User: The target is a phosphoglycerate mutase family protein from Actinomycetaceae.

Target sequence: MGFKLVLIRHGQTELNVQKRFQGQSDVPLNEVGRQQAQQMAEVLGKLPLAAIFSSDLSRAFDTASALAEVTSLPVQVDVRFRERFFGEFEGKNEAELRGTELESAFEQWRNTGDAVSAGVELRAAVGQRVVEAVTLLRAEYPEGTVAVVAHGSTLTQGVVALLGLDPSTWAGFHGLDNCHWAVLEPTRRAPGWRVVEYNAHA

Starting nanobody: QVQLQESGGGLVQAGGSLRLSCTTSGFIQNIESLSWFRQAPGEEREFVGRIQVAMGYIRYADSVKGRFTISRDNAKNTFYLQMNSLKTEDTAVYYCAALFWVTIKLYWGQGTQVTVSS

Folding the sequences together gives this model.
């Protein structure tokens, strides 16, 4: 009876397999990722969804499209659900960053979670844009279940921020696996949101 | 610095019509979506409708479906909310809000008052 939020990480890409930063680079699903999306859609498609949202990046949009197909709902885009921008790290793996001029920025990122010198988007900024988007989704669908397909860092920082924690300092959640999901809902007690499920899967 | 300006509000009798405008200082193709919200005194802000610019997808709140229409004029960088068959419960300050896809930022207008008299 009220707003419910289902946050889904996109299916696998080749850059996931290669352990490379993707960020806002438009990397498509691989075959495993497409299969994961279909399996997720078989489970979540049984929910009485009011809407399906995704980022505009193809890996998220195509994952959401599997759910749209089984529910007959359109995929709606909100660019605030894009992955964290990873700046100069995009496309690279750890080995390619070590031994280059980016090594010190990569070490900063490992130690703190941020790397401003490499142009990496602040975790606080990621959390903020997700809270803003979800707040408007709640206003648009006050009595509905809304599915959002997005990305690892975006969903992690978004959940932290929704729970009233500081994404810049609090890092207690492991990222969701590909095509796993979290369920959140508003609650009258602080911090105003609660996690119902985390890292659920088909 | 993006600016949004609503206009076209005013006093109208129930059953009448009014057209609101939302003019942007930026190029309309840089807008991912534009939303209309309204707020009556003492109430929470209520969703009215949204257009996703590139795809042309439009959604309306159930309370206004069939009576309100969103449209746009790209040459004038302007979106419109045509409000027909107005009811006294439509009385509110109406706001437009635009999401810009390059900056990933939401901008709000200052609002325009619509008053529907019986």

Expert: All structures and binding effects here are computed predictions rather than experimental measurements.

User: If the nanobody acquires Y57M, numbering sequentially along each chain, which way does binding move?

Expert: Sharply downward, by prediction. Y57 in the binder's CDR2 rests against target P74 and Q76. With methionine there, the model finds no reliable binding pose, perhaps because a flexible chain replaces a flat ring poorly.

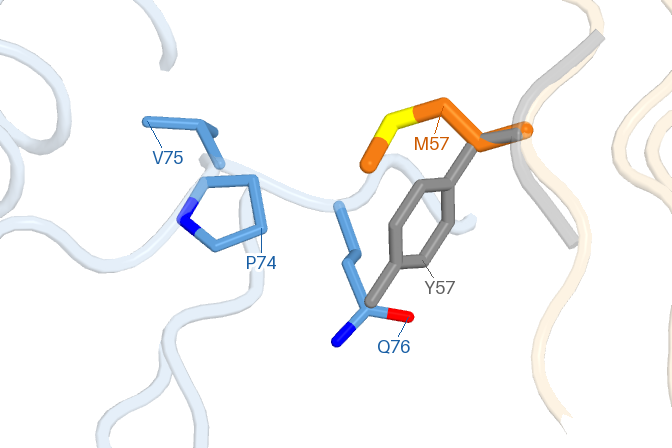
Y57M is shown near target P74, V75 and Q76, with the old side chain gray, the new one orange and target residues blue. Throughout, dashed lines are the polar contacts of just the one model drawn; the text counts only contacts that most of the models share.

User: Would R50Y compromise the binder's hold?

Expert: Yes, the predicted hold is far weaker. R50 in CDR2 touches target F53, hydrogen-bonds to Q76 and forms a salt bridge with E140. Tyrosine cannot supply that positive charge, which may be why the mutant has no convincing placement.

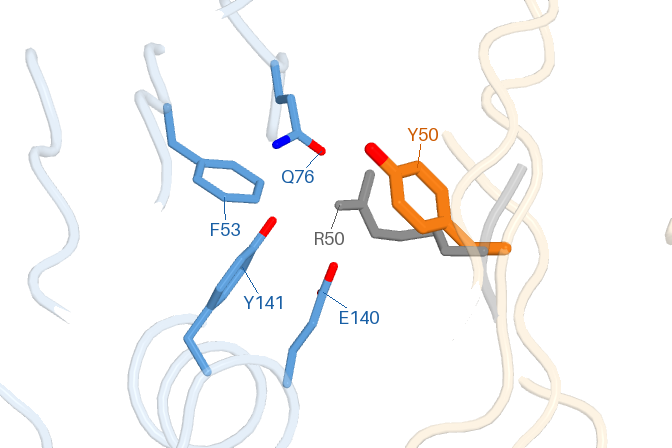
R50Y is shown with target F53, Q76, E140 and Y141.

User: Can I order Y57F without worrying about losing binding?

Expert: No, predicted binding drops steeply. Phenylalanine keeps the ring that lies against target P74 and Q76, yet the pose becomes uncertain. The tyrosine hydroxyl therefore seems to matter too, although the contacts do not show why.

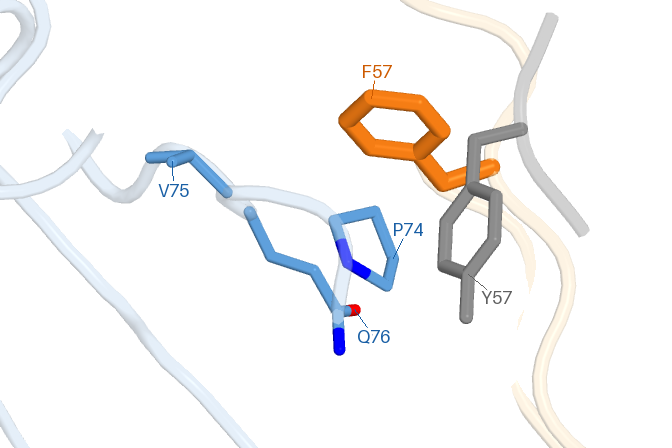
Y57F is shown beside target P74, V75 and Q76.

User: So if I introduce R59M, does binding go down?

Expert: Yes, a large drop is expected. R59 in CDR2 sits against target E140 and Y141, making a salt bridge to the first and a hydrogen bond to the second. Methionine is long but nonpolar, so it probably sacrifices both, and no dependable complex emerges.

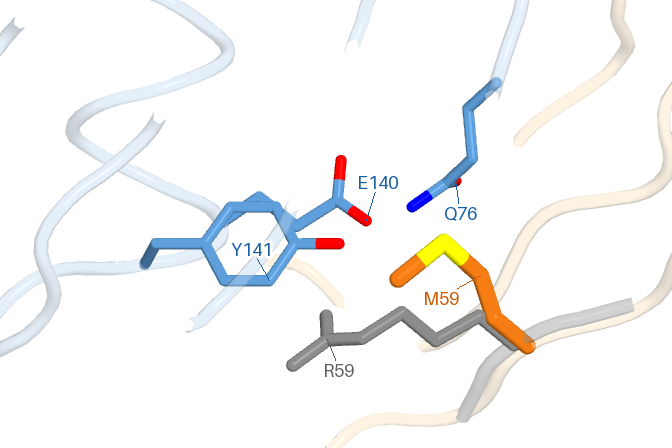
R59M is shown with target Q76, E140 and Y141.

User: Suppose the current lead acquires E32L+Q52E+L99Q. Where does binding go?

Expert: Far downward in the model, with no clear pose. In the current lead, still the starting design, E32 in CDR1 touches target V77. Q52 in CDR2 meets target Q76 and hydrogen-bonds to the V77 backbone, while L99 in CDR3 covers target V79 and R80. All three change in charge or polarity together, so none can be singled out.

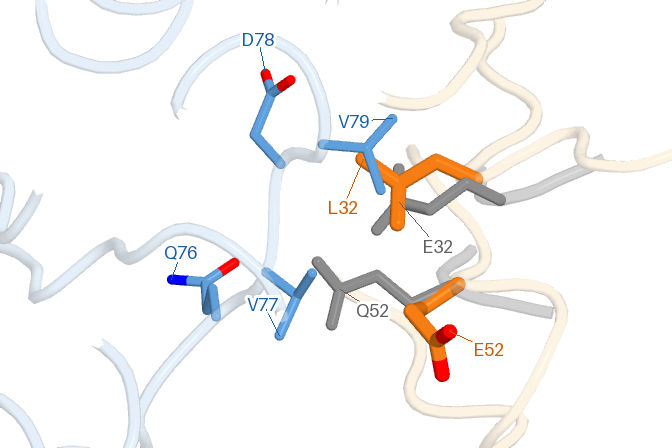
E32L and Q52E are shown along target Q76, V77, D78 and V79.

User: Is L106W likely to loosen the grip on the target?

Expert: Yes, severely, according to the prediction. L106 in CDR3 fits against E132 and L136 on a target helix. Tryptophan may be too bulky for that space, though the mutant's pose is too uncertain to confirm a clash.

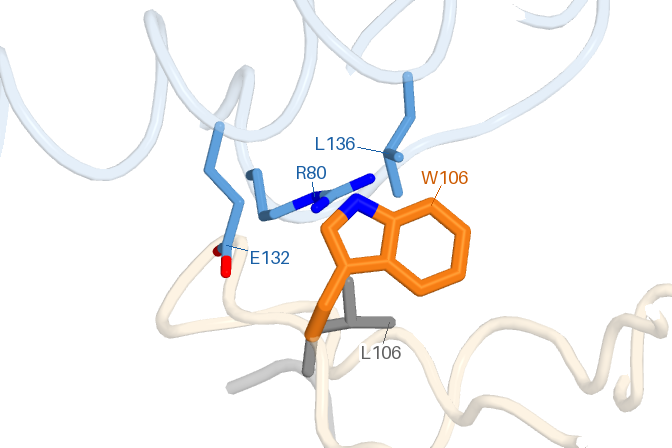
L106W is shown near target R80, E132 and L136.

User: Could I order R59H and expect to keep binding?

Expert: No, computed binding falls a long way, and the binder has no settled position. Histidine is shorter than arginine and mostly neutral. Like methionine, it probably cannot reproduce the salt bridge to target E140 together with the hydrogen bond to Y141.

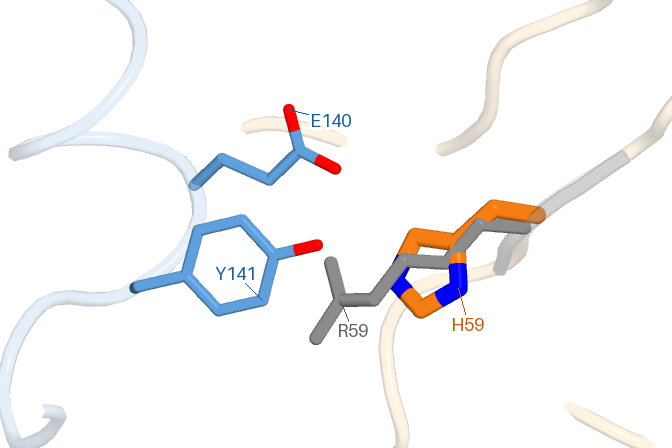
R59H is shown beside target E140 and Y141.

User: If I introduce M55V, does binding go down?

Expert: No, predicted binding rises greatly, and this mutant becomes the current lead. M55 in CDR2 only grazes target V75, and valine makes no lasting target contact. Elsewhere, binder E32 gains a hydrogen bond to the backbone of target D78. The smaller, branched residue may help the loop settle, but its own contacts do not explain the gain.

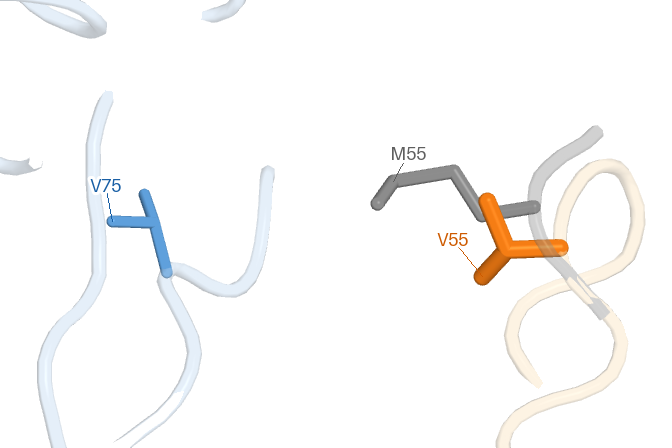
M55V is shown near target V75.

User: Which direction would binding take with F100D added?

Expert: Downward, the model suggests. Either residue at this CDR3 position only brushes target V79, so the effect looks indirect. Binder L99 gains contact with target D78, and binder W101 gains a backbone hydrogen bond to target R82. However, the binder loses E32's bond to target D78, W101's packing against target D56 and L106's against target E132. F100 stays.

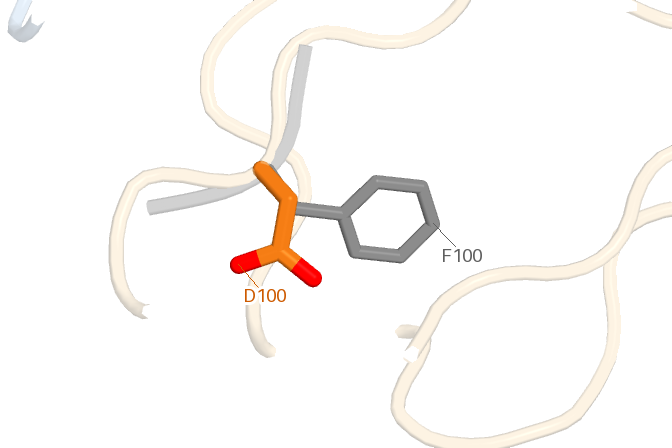
F100D is shown with no target residue close enough to draw.

User: Would Y57T weaken the hold?

Expert: Yes, it is expected to weaken greatly. In the current lead, Y57 leans on target Q76. Threonine offers a hydroxyl on a much shorter side chain and yields no trustworthy pose. Taken with methionine and phenylalanine, this suggests the position needs both tyrosine's ring and its hydroxyl.

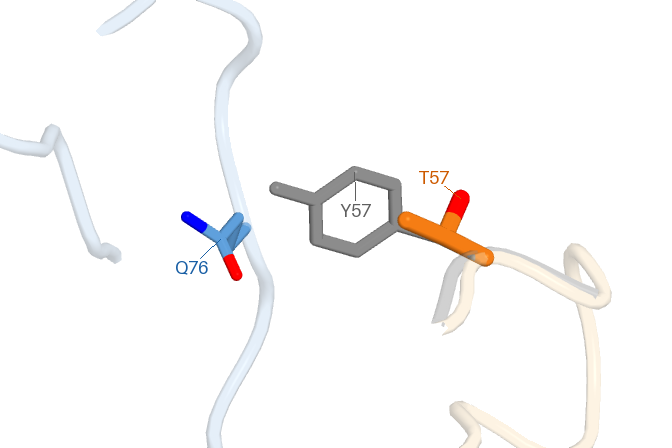
Y57T is shown beside target Q76.

User: Can I order R50Y+Y57F+I104P without risking binding?

Expert: No, predicted binding falls sharply, leaving the pose unresolved. R50Y and Y57F each do badly alone in the starting design, and both alter binder residues that meet target Q76. I104 in CDR3 lies against target V79 and R80. Proline could distort that loop, but its share cannot be separated.

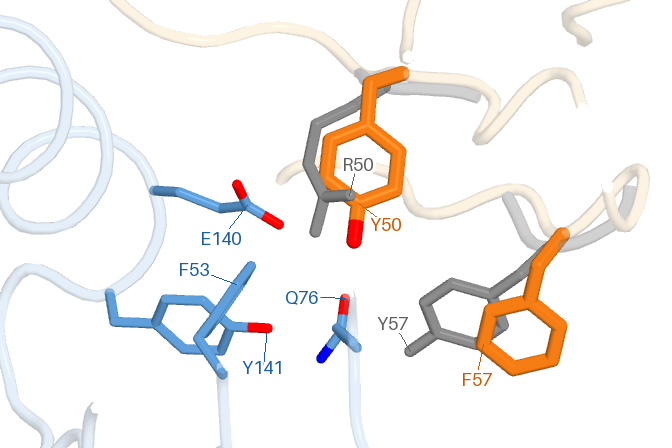
R50Y and Y57F are shown with target F53, Q76, E140 and Y141.

User: So with I28T+V102R+I104L, does binding drop?

Expert: Yes, heavily in the model, which cannot place this mutant reliably. Binder I28 in CDR1 and V102 in CDR3 have no consistent target contact, whereas I104 meets target V79 and R80. Leucine's different branching is a plausible cause, but no substitution is isolated here.

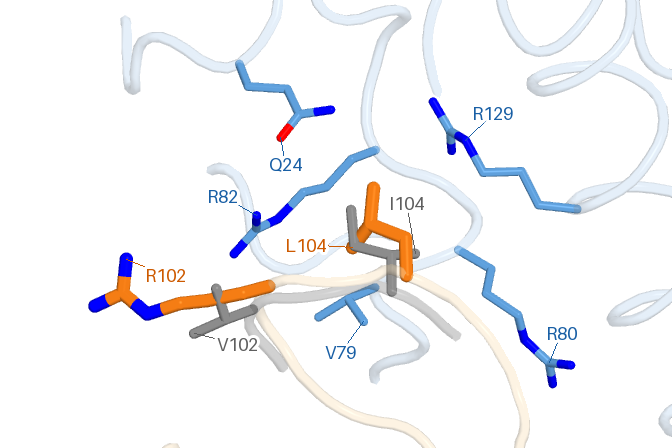
I104L and V102R are shown with target Q24, V79, R80, R82 and R129.

User: If the current lead acquires W101R, which way does binding move?

Expert: Upward, by prediction, so W101R joins M55V in the current lead. W101 in CDR3 rests on target D56 and V79, while arginine only skims those residues and R82. Binder E32 also loses its hydrogen bond to target D78. A positive charge near acidic D56 may help, but no salt bridge appears, and the contacts alone do not account for the improvement.

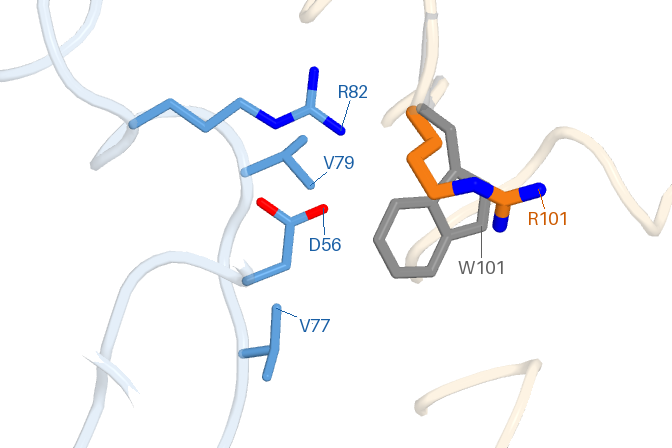
W101R is shown near target D56, V77, V79 and R82.

User: Would V102R by itself compromise the hold?

Expert: Unlikely; the predicted hold stays about the same, and the current lead is unchanged. Neither valine nor arginine engages the target steadily from this CDR3 position. That hints that I28T or I104L drives the earlier triple mutant's loss, although the background now differs.

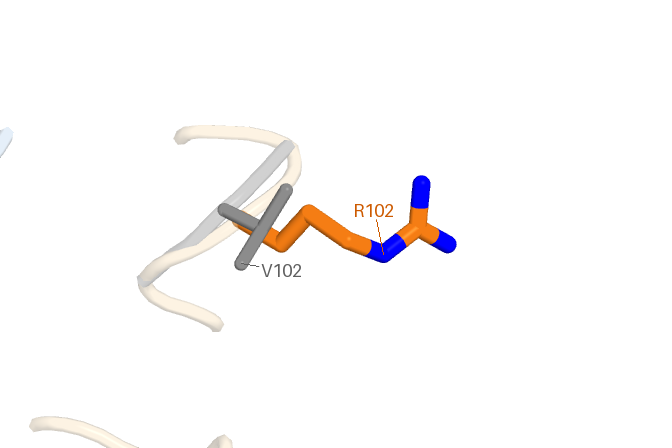
V102R is shown with no target residue near enough to draw.

User: Can I order A54R+V55S+V102R without worrying about losing binding?

Expert: Yes, as far as predictions go: binding should improve, and all three substitutions are kept. In CDR2, A54 has no stable target contact, but R54 reaches target D56 and forms a salt bridge. Binder S55 stays off the target, R102 lightly touches target R82, and the R101 backbone gains a hydrogen bond to that same residue.

Like charges also approach each other, with binder R54 near target R82 and binder E32 near target D56. The new bonds plausibly outweigh this, but A54R is never tested alone and cannot take sole credit.

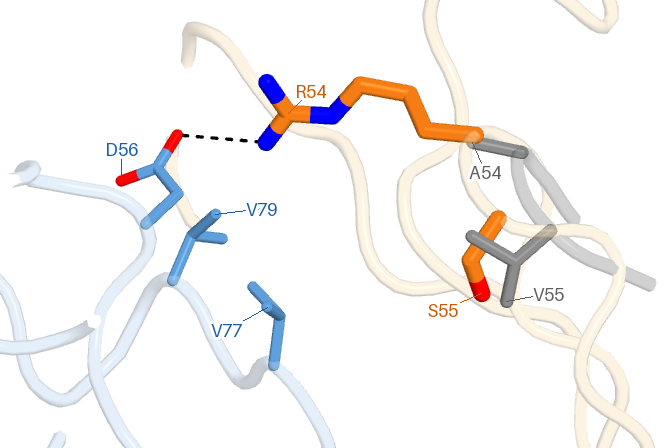
A54R and V55S are shown with target D56, V77 and V79.

User: Which design comes out best overall?

Expert: The one carrying A54R+M55S+W101R+V102R relative to the start. It is predicted to bind far better than the starting nanobody, with a confidently modelled interface.

Final sequence: QVQLQESGGGLVQAGGSLRLSCTTSGFIQNIESLSWFRQAPGEEREFVGRIQVRSGYIRYADSVKGRFTISRDNAKNTFYLQMNSLKTEDTAVYYCAALFRRTIKLYWGQGTQVTVSS

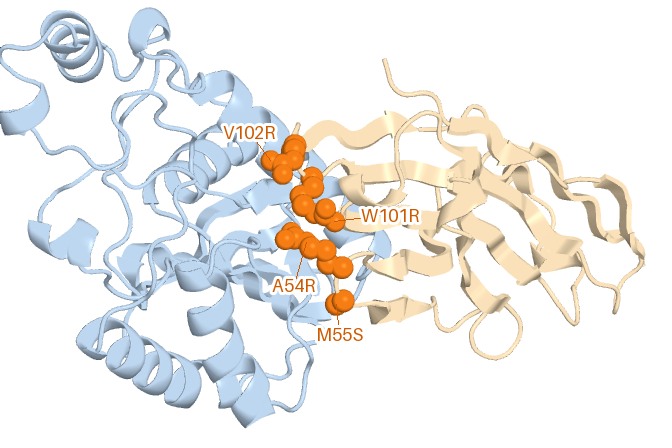
The whole final complex is shown with the target pale blue, the binder pale orange and side chains that differ from the start as orange spheres.

User: What does this target want from a binder?

Expert: The predictions favor arginines at binder positions 50 and 59 to pair with target E140, and tyrosine at 57 against target P74 and Q76. The best design also retains Q52 for its hydrogen bond to the target V77 backbone. Its hydrophobic L99 and I104 cover target V79 and R80, and its L106 meets target E132. From the framework, aromatic F37 and W108 contact target L136, and F47 contacts target E140.

The predictions also favor a small residue at binder position 55 and arginine at 101, with more tentative support for arginine at 54, opposite target D56. They argue against removing the charge at binder position 50 or 59, replacing Y57 even with phenylalanine, enlarging L106 to tryptophan, or putting aspartate at 100.